# Mutating a minibinder against CheW

The target is the chemotaxis protein CheW from an unclassified Planctomycetota bacterium.

Target sequence: MSSDNSTTTPAVEKLAGKYLTFRIGEEEYGLEILKVREIIGLMDITPVPRTPVSIRGVINLRGRIIPVLNLRVKFEMSAIEDTDETCIIVVETSSDGVANQMGILVDTVSEVLDIVVDELEPTPSFGEGVDSDFILGIAKCKGSVKILLNTERILDTDGLRTLNEAS

Starting binder: RKLSAEVPGGVTFIYDEDEKYIKLRKDGKIFDPEEFKKDDENIWMVAVHKILEDTEDSITLRLLIIKIKNGENHVYKGPMTFKRQ

Predicted structure:
């Protein structure tokens, strides 16, 4: 009785659900499936001057201009060349009551997983000076760790917020 | 220019060469895949990775297809051949 679920909190329990999983480098990540609007194979990305280094550029998605965030750069990983597996995951977010869309450049999309409460863990402390607000939580499933991302925090980078406000 | 491929379950994929985009046709009606995202139990997402073959009569694409039907997850990565209409 006293050995069960003491590490599971009500906030962690609400993270259970379906996730789109993908890889960046050696790690797997997850996005809540309902936050994903669509997935695009690689297309031409137009660089935009004076944007943060993590912004790969913009794409024209059937008339919508969408910024593309390079998560490798944001996570301070080495850049790689795009491949046949490179994808842009388009997510929806809300900033100050305004719906926005953003593309997330990833190495490959893996699968869709149903993540249950028993597989979820609270975000561990990463130490002083480490900003982990973009992490919703950690899932341990299928023999590996998945880092679950908070789309609102990832998309709330200083550069993107400033760019939206200036327009 | 539109091309089509029949998919199990009474769905036809319609590929738009100019937009490099796939819509769905079911029961004579054409939808964007995102119109299916009413909940997490029934979803379509289709990404075009590249053109593998382009002939007078058809285009073969490498696709990523994510389908959730009645809560069951299906992911397909591979070729699909679309025929010109």

All structures and binding effects here come from computation, not experiment.

## Variant 1

With E19->D + E34->I + N73->R, predicted affinity fell sharply. Binder N73 had hydrogen-bonded to target K18, D114 and the V112 backbone, and binder E34 had paired with target R37. No reliable complex emerged, so blaming those losses is an inference.

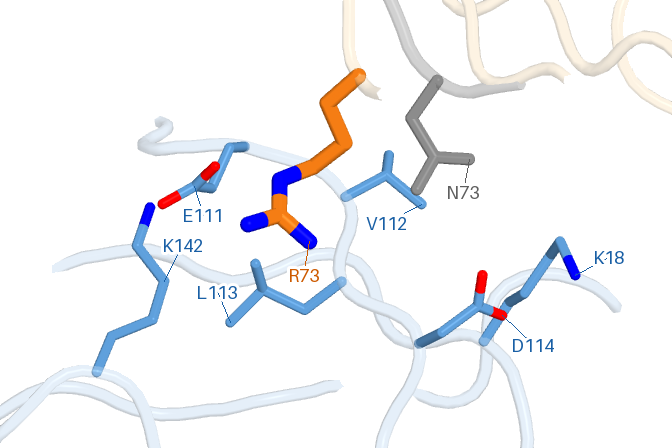
N73->R near target K18, V112 and D114, with the old side chain gray, the new one orange and target residues blue. These views use one predicted model apiece and draw its polar contacts as dashes; the text counts only contacts that most of the models share.

## Variant 2

K2->I + Y21->R + V46->S was predicted to be harmless but no improvement, leaving the starting design as the parent. Binder R21 formed a salt bridge with target E38 but sat near the positive target R62, where the tyrosine had rested. Attraction and repulsion may have cancelled.

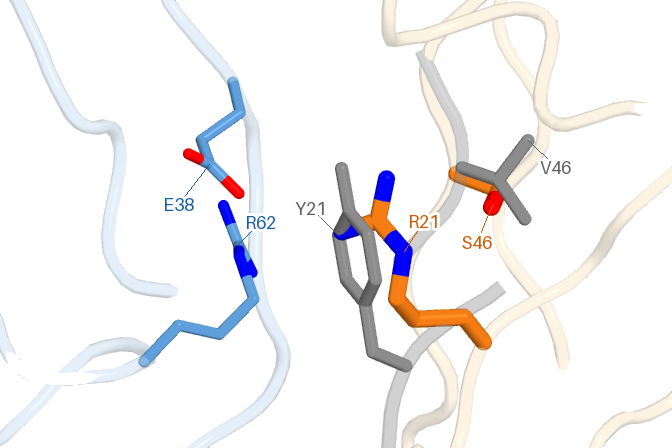
Y21->R + V46->S with target E38 and R62.

## Variant 3

A47->L + L64->M + N73->W was expected to be a much weaker binder. Binder A47 had nestled against target I39 and I40, and binder L64 against target I39 and V109. Crowding and the loss of N73's hydrogen bonds are plausible causes, although the variant could not be placed reliably.

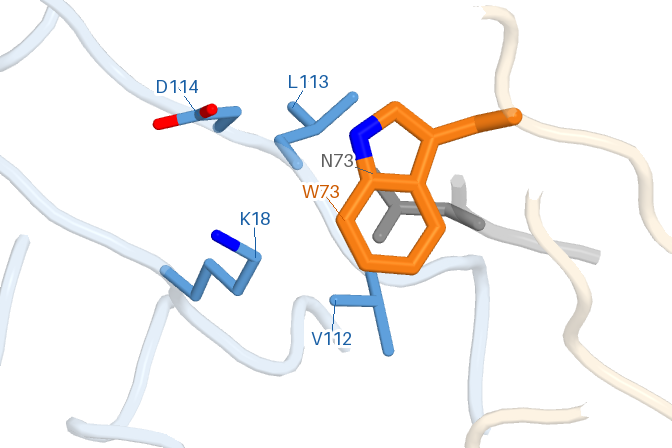
N73->W beside target K18, V112 and D114.

## Variant 4

Predicted affinity rose with K26->I + K37->P + V46->S, which became the parent. Binder position 37 lost its hydrogen bond to the target V36 backbone, but neighboring K38 gained one to the target L34 backbone, and binder P33 met target E38 and R62. None of the new side chains made substantial contact, so the benefit was perhaps indirect, with proline reshaping the loop.

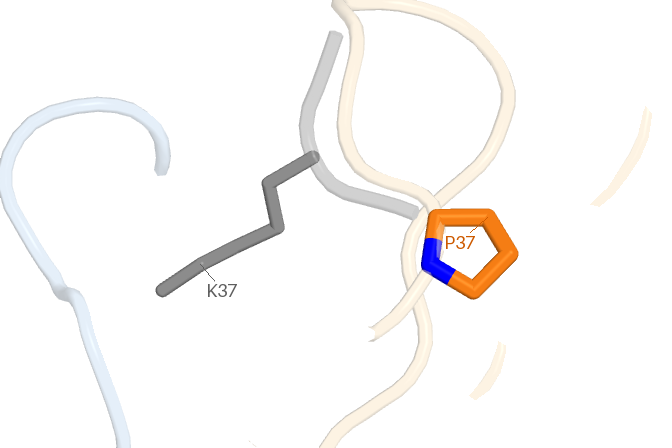
K37->P, with the old binder laid onto the new pose and no target residue close enough to draw.

## Variant 5

K2->I + Y21->R + R84->K left predicted affinity about level and was not kept. Binder R21 lay against target R62 despite their like charges, while binder positions 2 and 84 made no lasting contact. The tyrosine again seemed dispensable.

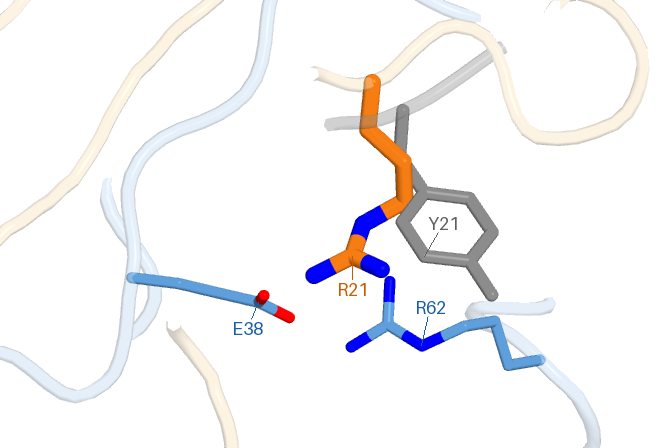
Y21->R near target E38 and R62.

## Variant 6

E34->D + M45->I + G71->D was predicted to be very harmful. Binder M45 had spanned target I33, V36 and I39, and the shorter, branched isoleucine lost the first two. Each new aspartate made a salt bridge but also approached an acid, binder D34 near target E38 and binder D71 near target D114, possibly offsetting the attraction.

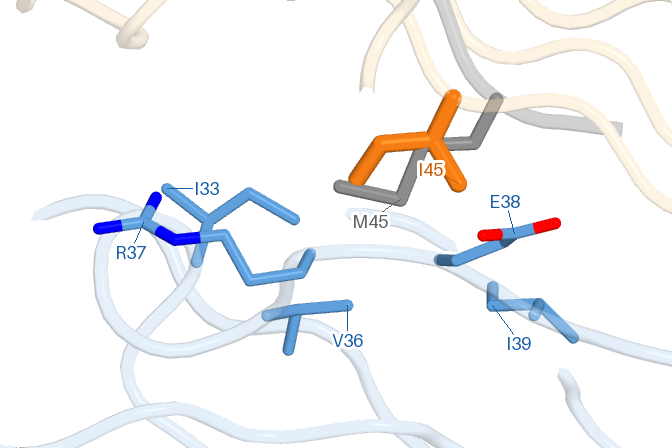
M45->I beside target I33, V36 and I39.

## Variant 7

Predicted affinity dropped steeply for Y21->R + A47->P + H49->A. Binder P47 lost contact with target I40, and binder A49 lacked the histidine's hydrogen bond to the target D84 backbone. Since Y21->R had been tolerated twice, these two look likelier causes, especially as proline suits strands poorly.

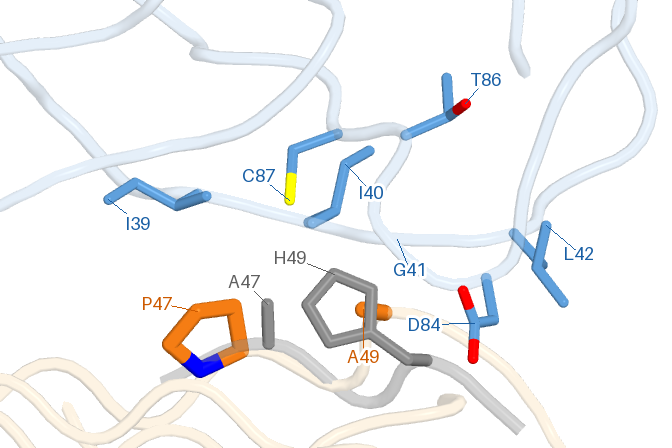
H49->A + A47->P near target I39, I40 and D84.

## Variant 8

E34->F + D40->E + K50->D was expected to be a weaker binder. Binder position 34 traded salt bridges with target R62 and R64 for packing, and binder D50 turned attraction to target D84 into repulsion. Broader contact from binder E40 apparently could not compensate.

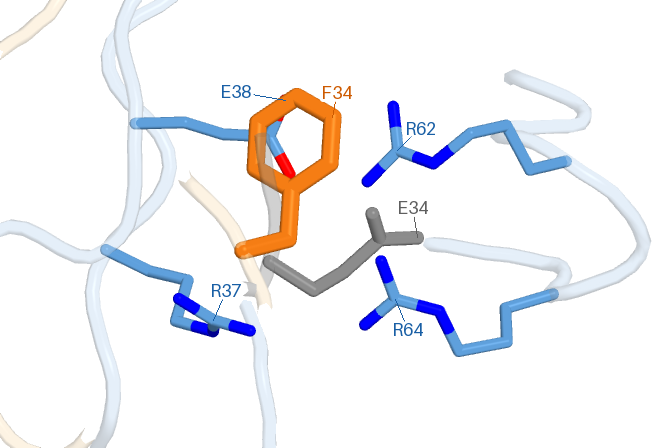
E34->F among target E38, R62 and R64.

## Variant 9

For A47->M + H49->Y + N73->M, predicted affinity fell a long way. The mutations added bulk beside target I39 and I40 and replaced hydrogen-bonding partners of target D84, K18 and D114. Without a trustworthy pose, the cause stayed uncertain.

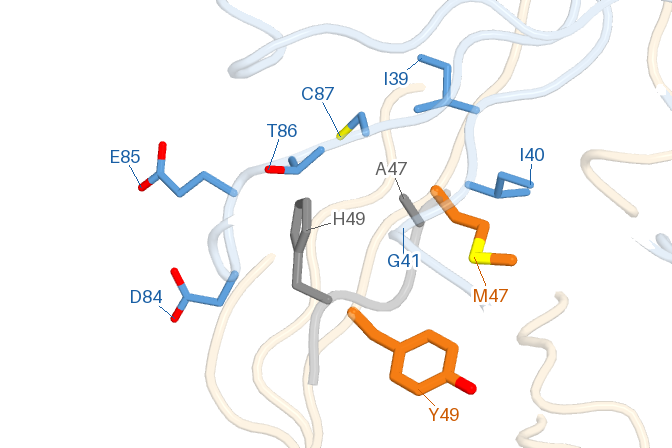
H49->Y + A47->M laid onto the parent's pose, near target I39, I40 and D84.

## Variant 10

H49->Y + N73->G + V75->N was predicted to be strongly harmful. Binder positions 49 and 73 both let go of the target. Binder N75 gained a hydrogen bond to the target V112 backbone, seemingly too little to replace those polar anchors.

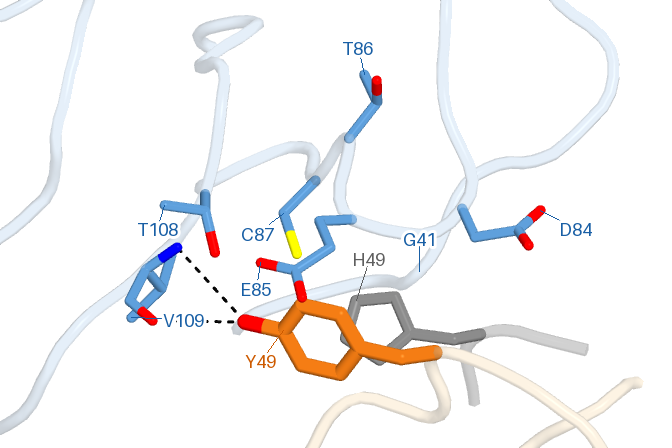
H49->Y near target D84, E85 and C87.

## Variant 11

E19->Q + M45->N + N73->S was expected to bind far more weakly. Binder N45 hydrogen-bonded to the target I39 backbone but gave up hydrophobic contact with target I33 and V36. Binder S73 still touched target V112, yet was probably too short to bridge target K18 and D114.

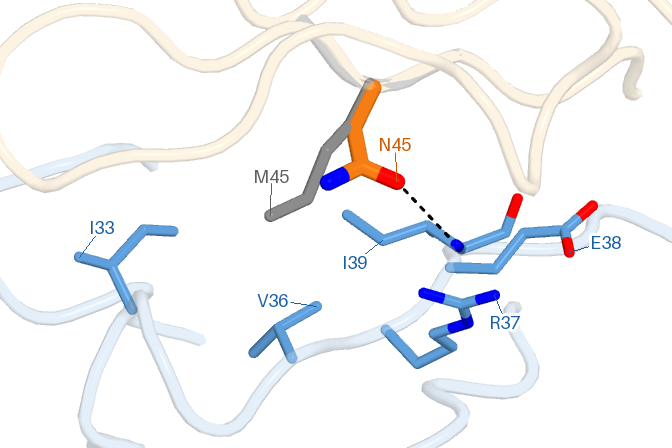
M45->N beside target I33, V36 and I39.

## Variant 12

With E19->K + V48->I + I68->L, predicted affinity fell heavily. The mutated residues' contacts hardly changed and do not explain this. Elsewhere, binder P33 left the target and binder K38 lost its hydrogen bond to the target L34 backbone.

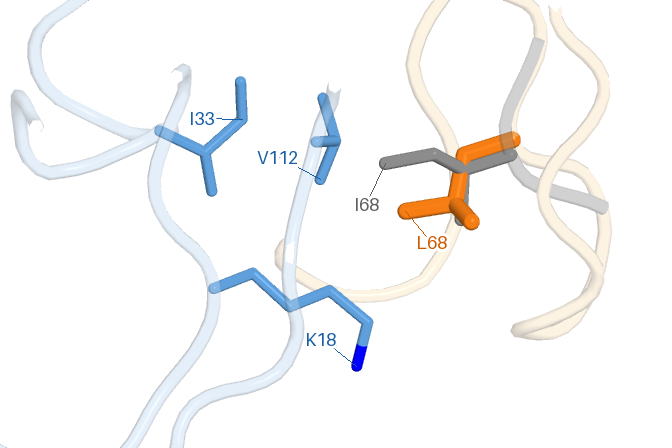
I68->L near target K18, I33 and V112.

## Variant 13

Y21->N + I68->L + V75->P was predicted to be severely harmful. No dependable complex was obtained. Proline, lacking a backbone NH, may have disrupted the binder strand beside target E111, although I68->L had also featured in the previous loss.

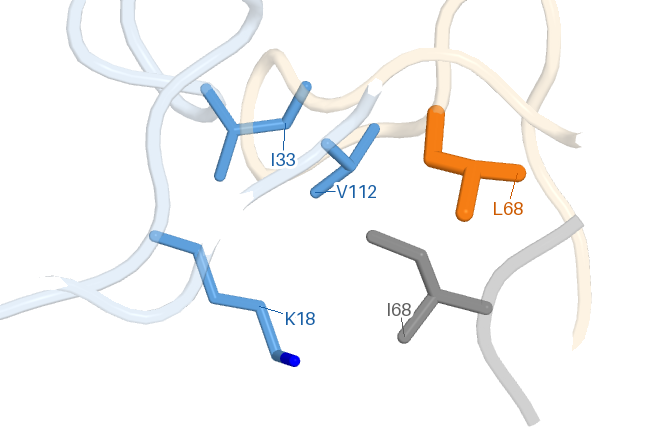
I68->L laid onto the parent's pose, with target K18, I33 and V112.

## Variant 14

A much weaker binder was expected from K38->M + D40->R + M45->G. Binder M38 could not reproduce the lysine's hydrogen bonds to the target L34 and V36 backbone, and binder R40 only grazed target L34. Glycine at binder position 45 removed the side chain covering target I33, V36 and I39, probably a costly loss.

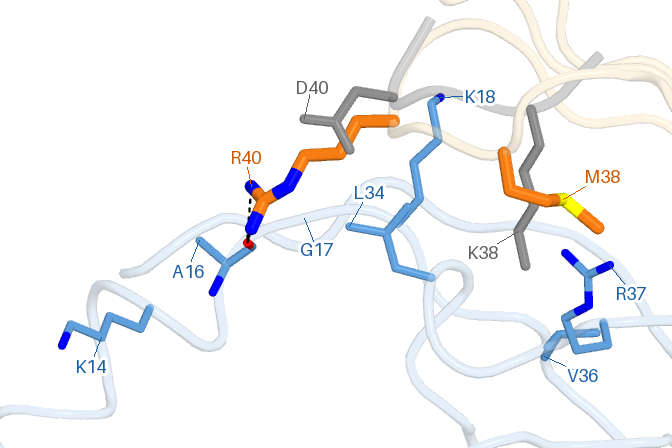
K38->M + D40->R near target K18, L34 and R37.

## Variant 15

Predicted affinity fell markedly with A47->V + V48->S + G71->M. The binder shifted: its V47 lost target I39 and I40, its S48 engaged them instead, and its M71 lacked the glycine's backbone hydrogen bond to target K18. Larger residues at 47 and 71 may not have fitted the parent's arrangement.

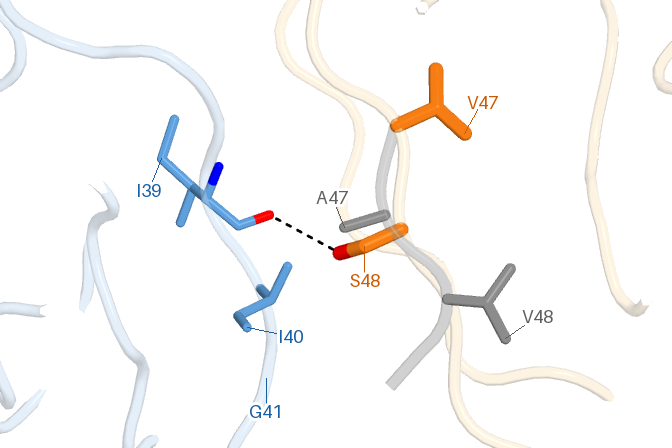
V48->S + A47->V near target I39, I40 and G41, with the old binder laid onto the new pose.

## Variant 16

E19->D + K38->F + I66->L was predicted to be harmful. Binder L66 added contact with target I39, but binder F38, like methionine earlier, had no side-chain donor for the target backbone. Binder M45 also slipped off target I33, and these losses may have outweighed the gain.

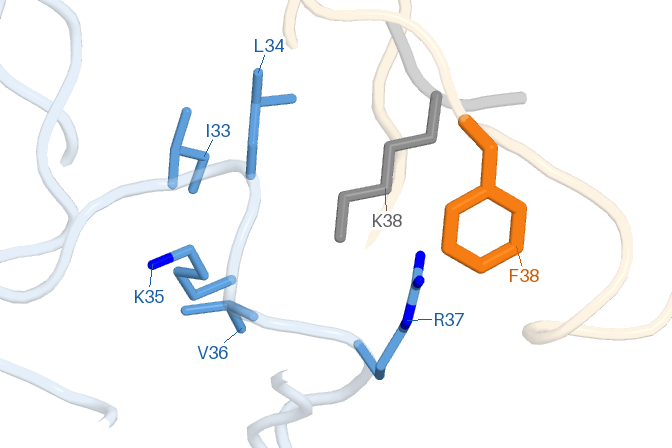
K38->F beside target L34, V36 and R37.

## Variant 17

A5->K + E41->P + K67->W was expected to be a stronger binder and was kept. Binder P41 settled against target L34, whereas the glutamate had made no stable contact, and binder K38 gained a hydrogen bond to the target R37 backbone. Binder K5 and W67 stayed off the interface. Proline plausibly supplied a nonpolar surface and a stiffer loop, but it was never tested alone.

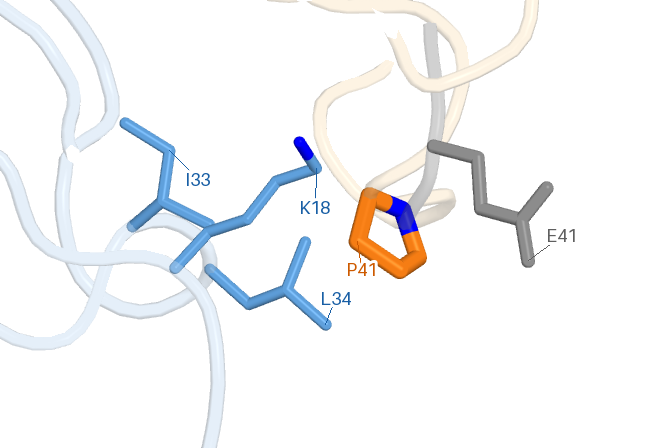
E41->P near target K18, I33 and L34, with the old binder laid onto the new pose.

## The final design and what CheW wants

Variant 17 was the best overall, with predicted affinity far above the start and a confidently modelled interface. It carried A5->K + K26->I + K37->P + E41->P + V46->S + K67->W.

Final binder: RKLSKEVPGGVTFIYDEDEKYIKLRIDGKIFDPEEFPKDDPNIWMSAVHKILEDTEDSITLRLLIIWIKNGENHVYKGPMTFKRQ

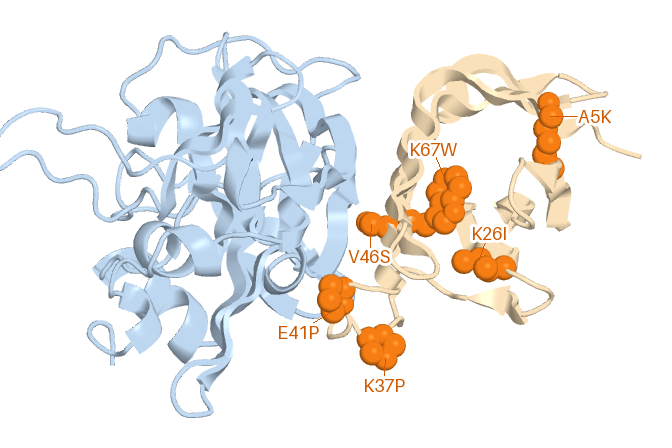
The final complex, with the target pale blue, the binder pale orange and side chains differing from the start as orange spheres.

The predictions favor hydrophobic cover over target I33, V36, I39 and I40. Binder I43, M45 and A47 first supplied it, and every variant mutating 45 or 47 fared much worse. In the final model, binder W44, S46 and V48 faced this patch instead, with the serine hydrogen-bonded to the target I39 backbone. That suggests a shift in strand register, so covering the patch may matter more than which position does it. Aliphatic binder residues L64, I66, I68 and V75 extended the packing.

Around this core, the predictions favor asparagine at binder 73 to link target K18, V112 and D114, and glycine at binder 71. They also favor glutamate at binder 34 opposite target R62, lysine at binder 50 opposite target D84, and lysines at binder 38 and 77 for the target backbone, although 77 was never varied. Loop prolines at binder 37 and 41 each accompanied a gain.

The predictions argue against prolines in the contacting strands, acids beside target E38, D84 or D114, and swapping polar anchors for hydrophobic bulk. Because mutations always came in groups, each single-position preference remains an inference.